# Antibody variants against the Sphingobium head-to-tail stopper

The target is the head-to-tail stopper protein from Sphingobium.

Target sequence: MTNPFASALDAIFHAPGSEAAEHVSVNGQVTRDVRVIRSQGDREAHYGNGPMIMADRRVEIRRSQLPMLQDGDELTIGTITNDEFIPSENLILTGEPMSDTEAMTWVMGYEIRDVSR

Starting antibody Fv, numbered sequentially along each chain: VH: EVQLVESGGGLVQPGGSLRLSCAASGFTISDFLIHWVRQAPGKGLEWVASITGYVGSAYYADSVKGRFTISADTSKNTAYLQMNSLRAEDTAVYYCARRKVRGLGYWGQGTLVTVSS VL: DIQMTQSPSSLSASVGDRVTITCRASQRVSSNIGLAWYQQKPGKAPKLLIYSASTLNSGVPSRFSGSRSGTDFTLTISSLQPEDFATYYCQQRYNSPLLTFGQGTKVEIK

A model of the two together, with the target as the first chain:
């Protein structure tokens, strides 16, 4: 049985503008079928003791999919076509992960990783 | 205990083919990013290819693209490096490796490939 | 593509000497996480010494240290021991190619 908040969050992470991804931890562990939302530009966010200005490139990931994020984790963005993940963009997560006030998502900075397939 | 064991090296003529194996124990290979790294006699370490343990997320050095194919077989807990159109400069000890704590902490013993007339 | 240029390519030193090996990245690398140092003895696989530029791997003696200044990455052995005669490699994993090693520095007994 899915609680209503988890269902709403799942819908947000599958809406237009969200992206399919594959995550590789700093230990090399792979998590498939990750859903992410990216944003660019400065924004005010609330983490812990109040607002702060976030870095230009940020990605949001549900804590239910990835309970731990670390500086140096890798994220491959792609699309799913016929149940196949087609990668298109490689990211490296940077800085400290920041949780929302309800501890449901991580927000973390990233850099675009220039890696040939 | 995590272990990686390479096999399949040998003597081959230029233009020939070999398939290297990396048998994993102590972890499920499809859950981890696996690397092949080679070392020509008296030379340094050179990255060759990587796979996220499943088809669709493979990476190759420019020197081997189009000639080498990395793959994995979950049922045998083994990664493979199919090497085609071999050249003298492919002569090397081939290692498989996996991350442990942000660096390549797990290595196999290596298998020697000699490409010679 | 990012290149890692290691210097010197070899050096001779005595037990007890301070040894410094430098690795220079051809482009800025924004994070320390993908920077590592390895030790390799003849006939053996490489052994991870330092990860994240400066963090010692478990079991590595405290005489080893790593640091970063801009595009320069340094491995230091404060007092060389007989078991430290080996070849050392730096490595990055951020940019193309996926992993890049330096060409190695051989440390030999004087």
């Amino acid at each position: 049985m899915t609680n209503p908040f988890a269902s709403a969050l799942d819908a947000i992470f599958h809406a237009p503008g969200s992206e399919a991804a594959e995550h590789v931890s700093v230990n090399g562990q792979v998590t498939r079928d990750v859903r992410v939302i990216r944003s660019q530009g400065d924004r005010e966010a609330h983490y812990g003791n109040g607002p702060m200005i976030m870095a230009d490139r940020r990605v949001e990931i549900r804590r239910s999919q990835l309970p731990m994020l670390q500086d140096g984790d890798e994220l491959t963005i792609g699309t799913i076509t016929n149940d196949e993940f087609i990668p298109s963009e490689n990211l490296i997560l940077t800085g400290e992960p920041m949780s929302d006030t309800e501890a449901m998502t991580w927000v973390m900075g990233y850099e675009i990783r220039d890696v040939s397939r | 205990e995590v272990q990686l064991v390479e096999s399949g090296g040998g003597l081959v003529q230029p233009g020939g083919s070999l398939r290297l194996s990396c048998a994993a124990s102590g972890f499920t290979i499809s859950d981890f990013l696996i690397h092949w790294v080679r070392q020509a006699p008296g030379k340094g370490l050179e990255w060759v290819a990587s796979i996220t343990g499943y088809v669709g997320s493979a990476y190759y050095a420019d020197s081997v693209k189009g000639r080498f194919t990395i793959s994995a077989d979950t049922s045998k807990n083994t990664a493979y490096l199919q090497m085609n159109s071999l050249r003298a400069e492919d002569t090397a000890v081939y290692y498989c490796a996996r991350r442990k704590v942000r660096g390549l902490g797990y290595w196999g013993q290596g298998t020697l490939v000699t490409v010679s007339s | 593509d990012i290149q890692m240029t290691q210097s010197p390519s070899s050096l001779s030193a005595s037990v007890g000497d301070r040894v410094t090996i430098t690795c220079r990245a051809s482009q800025r690398v924004s994070s320390n996480i993908g920077l590592a140092w390895y030790q390799q003895k003849p006939g053996k696989a490489p052994k991870l010494l330092i990860y994240s530029a400066s963090t010692l791997n478990s079991g590595v003696p405290s005489r080893f240290s790593g640091s970063r200044s801009g595009t320069d990455f340094t491995l230091t052995i404060s007092s060389l021991q007989p078991e430290d005669f080996a070849t050392y490699y730096c490595q990055q994993r951020y940019n193309s190619p996926l992993l890049t090693f330096g060409q190695g520095t051989k440390v030999e007994i004087k």

All structures, and all judgements of whether a mutation helps or harms binding, are computed rather than measured.

## CDR-H1, CDR-L1 and the tip of CDR-H3

The first variant combines VH F32Y with VL I33V, and its predicted effect is positive. The tyrosine rests against target G28 and Q29 just as the phenylalanine did, its added hydroxyl finding no evident partner. In CDR-L1, the shorter valine stays against target G72 but loses touch with D71 in this model. These small differences neither explain the gain nor show which mutation supplies it. Both are carried forward, and the variant becomes the incumbent, the best design so far.

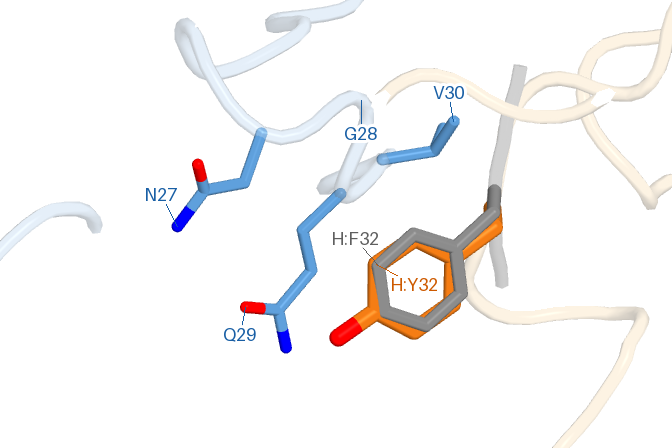
VH F32Y is shown near target N27, G28, Q29 and V30, with the old side chain gray, the new one orange and target residues blue. These views use one predicted model apiece and draw its polar contacts as dashes; the text goes by what most predictions agree on, which may be fewer bonds.

VH V101Q, in CDR-H3, is predicted to stabilize the complex further. Valine and glutamine both hydrogen-bond to target N27 through their backbone, so no new side-chain contact accounts for the improvement. A polar amide may simply suit the surroundings of this target loop better than a hydrophobic branch does. The mutation joins the incumbent.

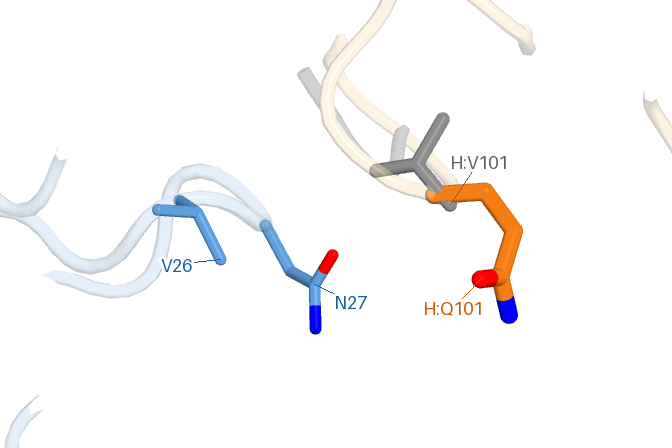
VH V101Q is shown with target V26 and N27.

## CDR-H2 and its surroundings

A variant carrying VH Y54L and VH R98S is expected to be a much weaker binder. The tyrosine lies against target R32, whereas leucine only grazes it. The arginine at the base of CDR-H3 has marginal contact with target N27, and serine has no persistent contact. VL Y94 also loses its backbone hydrogen bond to target R113. An aromatic face is a good partner for arginine, which could explain the loss, but VH R98 may also support the shape of its own loop. Neither mutation is kept.

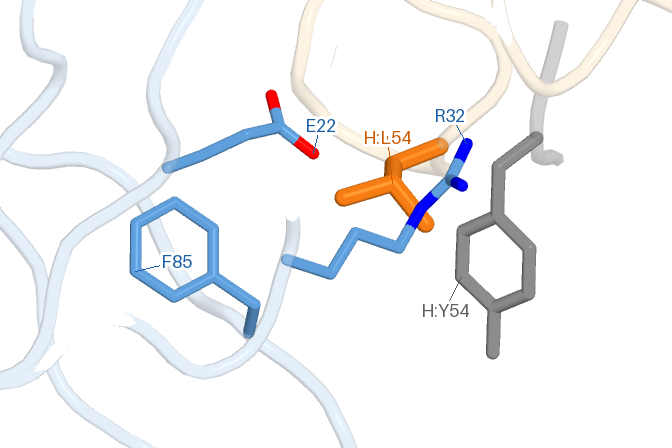
VH Y54L is shown with target E22, R32 and F85.

VH G56V leaves predicted binding essentially unchanged. The glycine backbone hydrogen-bonds to target R117, while valine instead makes a nonpolar contact with target P87. One interaction appears to compensate for the other, and the incumbent retains glycine.

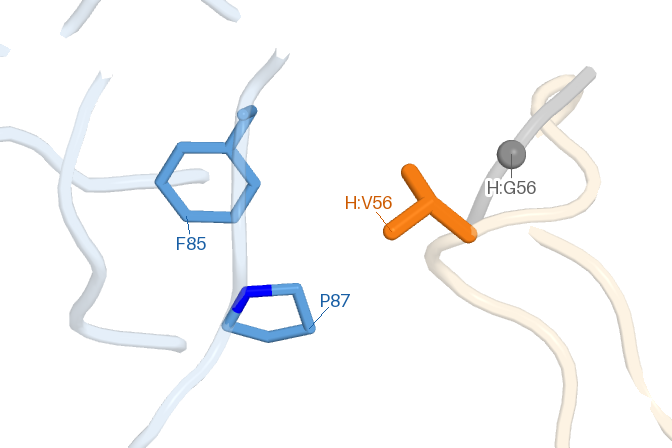
VH G56V is shown beside target F85 and P87.

Together, VH I34M and VH S57L are predicted to stabilize the complex. Neither isoleucine nor methionine at VH 34 makes lasting contact with the target. At VH 57, serine's hydrogen bond to target E22 gives way to leucine packing against target T76, F85 and P87. Elsewhere, VL Y94 gains contact with target E74 but loses its backbone bond to R113, and VH Y59 loses a hydrogen bond to target T76. Covering a largely nonpolar patch is a plausible source of the gain, although an indirect contribution from methionine cannot be excluded. Both mutations enter the incumbent.

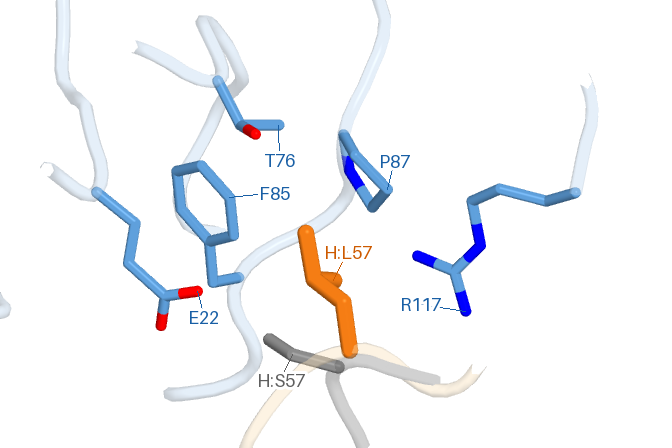
VH S57L is shown among target E22, T76, F85, P87 and R117.

## The arginines of CDR-H3

The predicted effect of VH R99L with VH R102K is strongly negative. VH R99 forms a salt bridge with target E74, hydrogen-bonds to the backbone of S25 and lies along V26, N27 and G28. Leucine preserves only the contact with N27 and G28. Lysine at VH 102 keeps the arginine's backbone bond and packing with target V26, but not its hydrogen bonds to Q70 and the D71 backbone. Polar contacts thus disappear at both positions, and the incumbent stands.

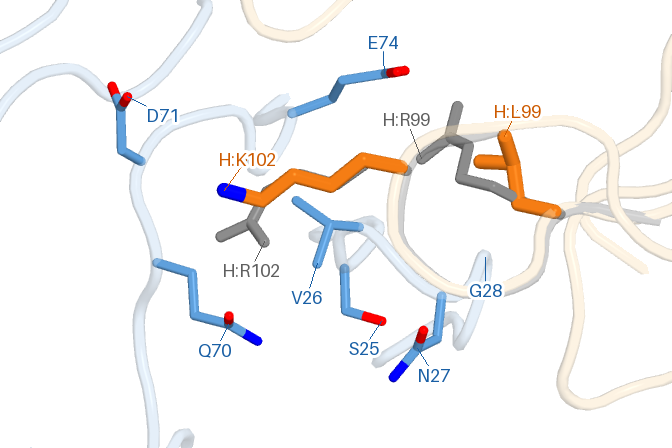
VH R99L and VH R102K are shown with target S25, V26, N27, G28, Q70, D71 and E74.

On its own, VH R99L is predicted to destabilize the complex, though less severely than the pair. The links to target E74 and S25 vanish again, and new contacts from VH Y32 to target N27 and from VL S96 to the target S116 backbone do not make up for them. Leucine can imitate the hydrocarbon stem of arginine, but the site appears to need its charged, hydrogen-bonding tip as well. Arginine is retained.

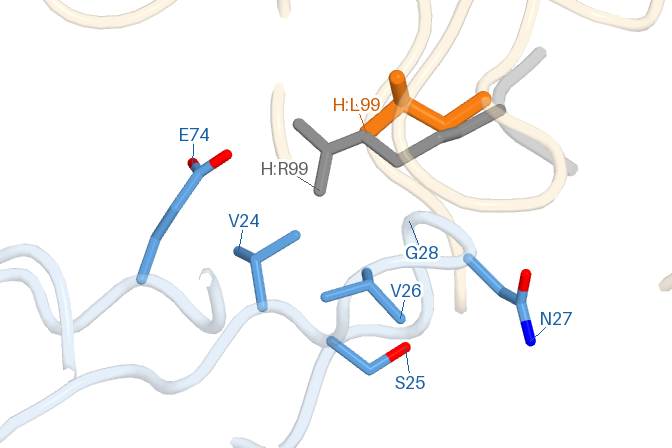
VH R99L is shown with target V24, S25, V26, N27, G28 and E74.

## The light-chain loops and the flanking heavy-chain contacts

Pairing VH S30V with VL Y94F has a neutral predicted effect. VH 30 bonds to target R32 through its backbone, which valine does as readily as serine. VL Y94 hydrogen-bonds to the target G72 backbone and nestles among G72, E74, I92 and R113, whereas phenylalanine merely brushes R113. New contacts from VL S30 to target E111 and from VL V33 to target I92 may offset this loss. The incumbent is unchanged.

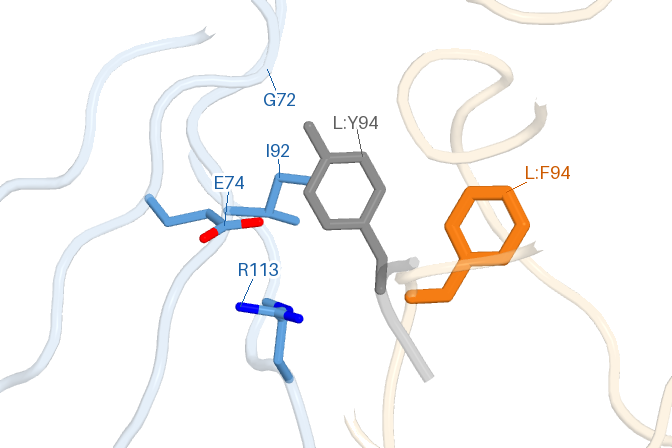
VL Y94F is shown with target G72, E74, I92 and R113.

VH L57E with VL S30R is expected to give a far weaker binder. Glutamate abandons the leucine's nonpolar contacts and brings a negative charge close to target E22, which also loses its hydrogen bond to VH T52. In CDR-L1, a serine that only skims target E111 and I112 becomes an arginine that contacts E111 but approaches the positive target R57. Either pairing of like charges could be responsible, and both mutations are discarded.

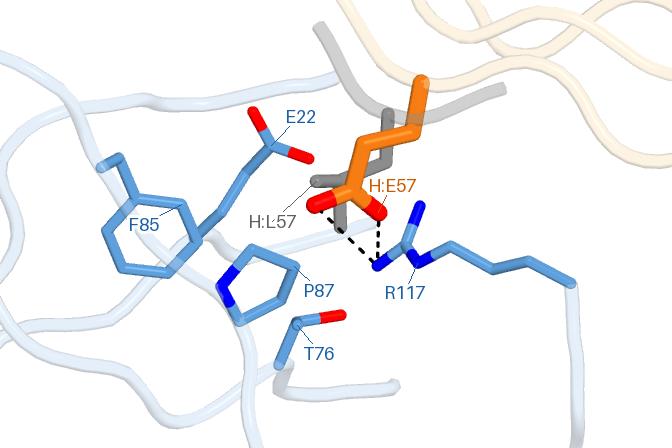
VH L57E is shown with target E22, T76, F85, P87 and R117.

For VH L33V with VH L57S, the predicted effect is negative. Valine in CDR-H1 preserves the leucine's contact with target V24 and its backbone bond to G28. Serine at VH 57, however, makes only glancing contact with the target's T76, F85 and P87 patch. Because the incumbent's VH M34 is still present, the result is consistent with leucine contributing at VH 57, though the valine may share the cost. The incumbent keeps both leucines.

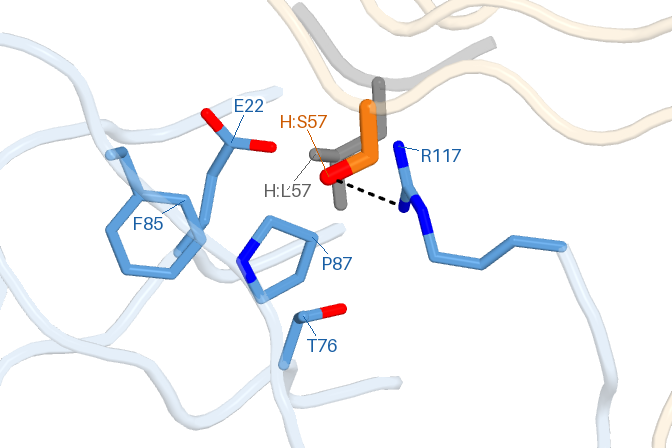
VH L57S is shown with target E22, T76, F85, P87 and R117.

Combining VH L33V with VH Q101E is also predicted to destabilize the complex. Valine again holds target V24 and G28, and glutamate keeps the backbone bond to target N27, so the immediate contacts offer no explanation. Farther away, VH A58, VH Y59 and VL Y94 lose interactions with target R117, V115 and G72, respectively. Both variants containing VH L33V fare worse, which casts suspicion on the shorter side chain without isolating it. Neither mutation is adopted.

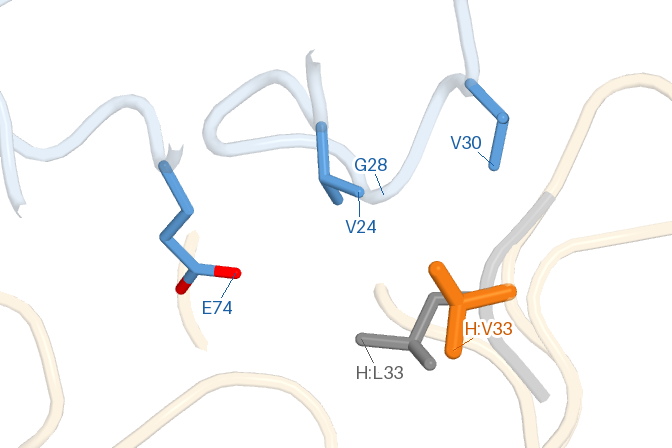
VH L33V is shown with target V24, G28, V30 and E74.

## CDR-H3 and CDR-H2

VH R102K alone has no appreciable effect on predicted binding. Lysine gives up the hydrogen bonds to target Q70 and D71, but still lies against V26, and its backbone bonds to N27 in place of V26. The arginine's side-chain bonds therefore seem dispensable while VH R99 is present. The larger penalty when both are mutated suggests that they matter more once VH R99 is gone. The incumbent keeps arginine.

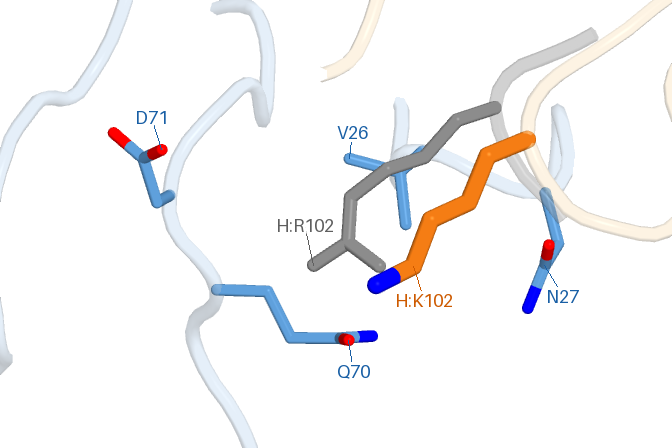
VH R102K is shown with target V26, N27, Q70 and D71.

VH G53A with VH L57F is predicted to destabilize the complex substantially. The glycine lightly touches target R32, while alanine makes no sustained contact. Phenylalanine covers the same patch as leucine and also reaches target E22, yet VH T52 and VH A58 lose their backbone bonds to target R32 and R117. CDR-H2 may be displaced by the larger ring, or strained by losing a glycine. The variant cannot distinguish these possibilities and is set aside.

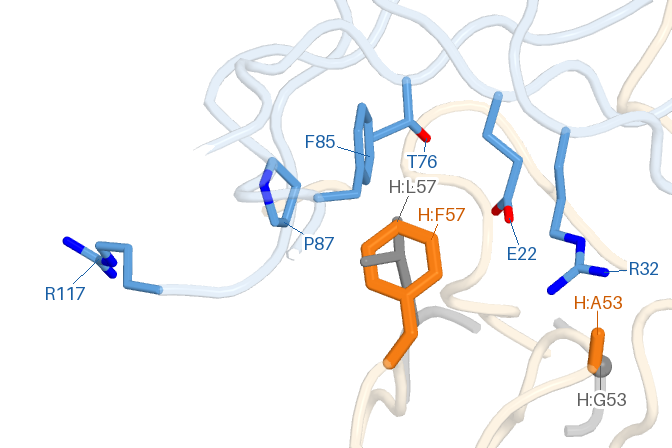
VH L57F and VH G53A are shown with target E22, R32, T76, F85, P87 and R117.

The variant with VH R99T and VH Q101V is expected to be a much weaker binder. No reliable bound arrangement emerges, so its contacts cannot be described. Threonine is too short to reproduce the arginine's reach to target E74 and carries no charge, while valine reverses an earlier gain beside target N27. Both may contribute, and the incumbent remains.

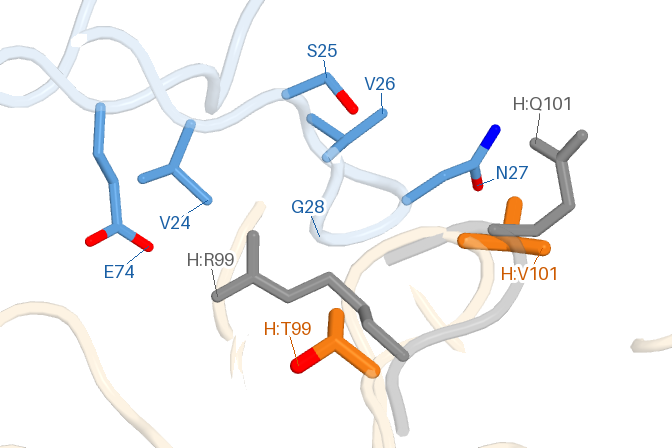
VH R99T and VH Q101V are shown with target V24, S25, V26, N27, G28 and E74.

## CDR-L3

VL R93M with VL S96Y has a strongly negative predicted effect. The arginine forms a salt bridge with target E74 and a backbone bond to R113, whereas methionine scarcely meets E74. The serine lies against target D114, bonding to its backbone and to S116, but tyrosine sits loosely near target V24, E74 and N90 instead. VH contacts with target R32, V115 and R117 are also lost. Removing the charge, adding bulk, or both may shift the antibody's seating, and neither mutation is retained.

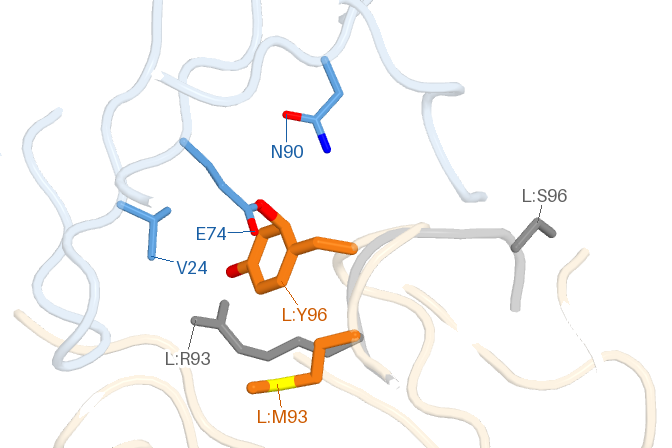
VL S96Y and VL R93M are shown near target V24, E74 and N90, with the old binder superimposed on the new pose.

With VL N95T, predicted binding stays about the same. Asparagine makes only slight contact with target D114, whereas threonine hydrogen-bonds to its backbone. Neighbouring VL Y94 and VL S96 gain bonds to target R113 and S116, but VL S96 no longer packs against D114. The contacts appear to be redistributed without net benefit, so the incumbent stands.

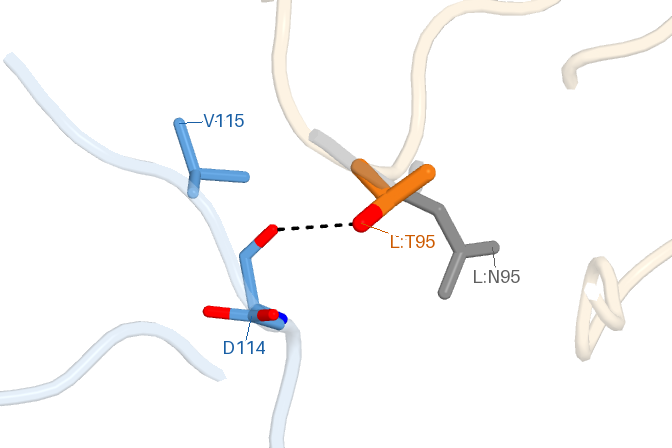
VL N95T is shown with target D114 and V115.

## The complex as a whole

The best design carries VH F32Y, I34M, S57L and V101Q together with VL I33V. It is expected to be a far stronger binder than the starting antibody, and its interface is modelled with confidence.

Its sequence is: VH: EVQLVESGGGLVQPGGSLRLSCAASGFTISDYLMHWVRQAPGKGLEWVASITGYVGLAYYADSVKGRFTISADTSKNTAYLQMNSLRAEDTAVYYCARRKQRGLGYWGQGTLVTVSS VL: DIQMTQSPSSLSASVGDRVTITCRASQRVSSNVGLAWYQQKPGKAPKLLIYSASTLNSGVPSRFSGSRSGTDFTLTISSLQPEDFATYYCQQRYNSPLLTFGQGTKVEIK

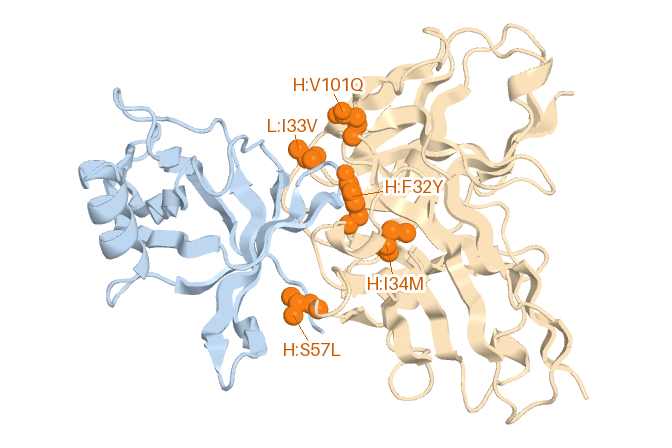
The whole final complex is shown with the target pale blue, the binder pale orange and side chains that differ from the start as orange spheres.

The predictions favor a binder that meets target E74 with positive charge and follows the target's V24 to R32 stretch with hydrogen bonds, many made by the backbone. Arginine at VH 99 does both and has the clearest individual support. Arginine at VL 93 also pairs with target E74, though it is only mutated alongside VL S96. Beside target V26 and N27, glutamine is preferred to valine at VH 101, and VH 102 accepts arginine or lysine provided VH R99 remains.

On evidence from paired mutations, the predictions also favor a medium-sized aliphatic residue at VH 57 over target T76, F85 and P87, leucine at VH 33 against target V24, and an aromatic residue at VH 54 beside target R32. Small residues are the safer choice at VH 53 and at VL 96, which engages target D114 and S116. VH 56 and VL 95 tolerate the substitutions tried, as do VH 30 and VL 94 when changed together.

The changes to avoid are those that strip the positive charges from around target E74, place like charges near target E22 or R57, or add bulk that may disturb the backbone contacts of CDR-H2 and CDR-L3.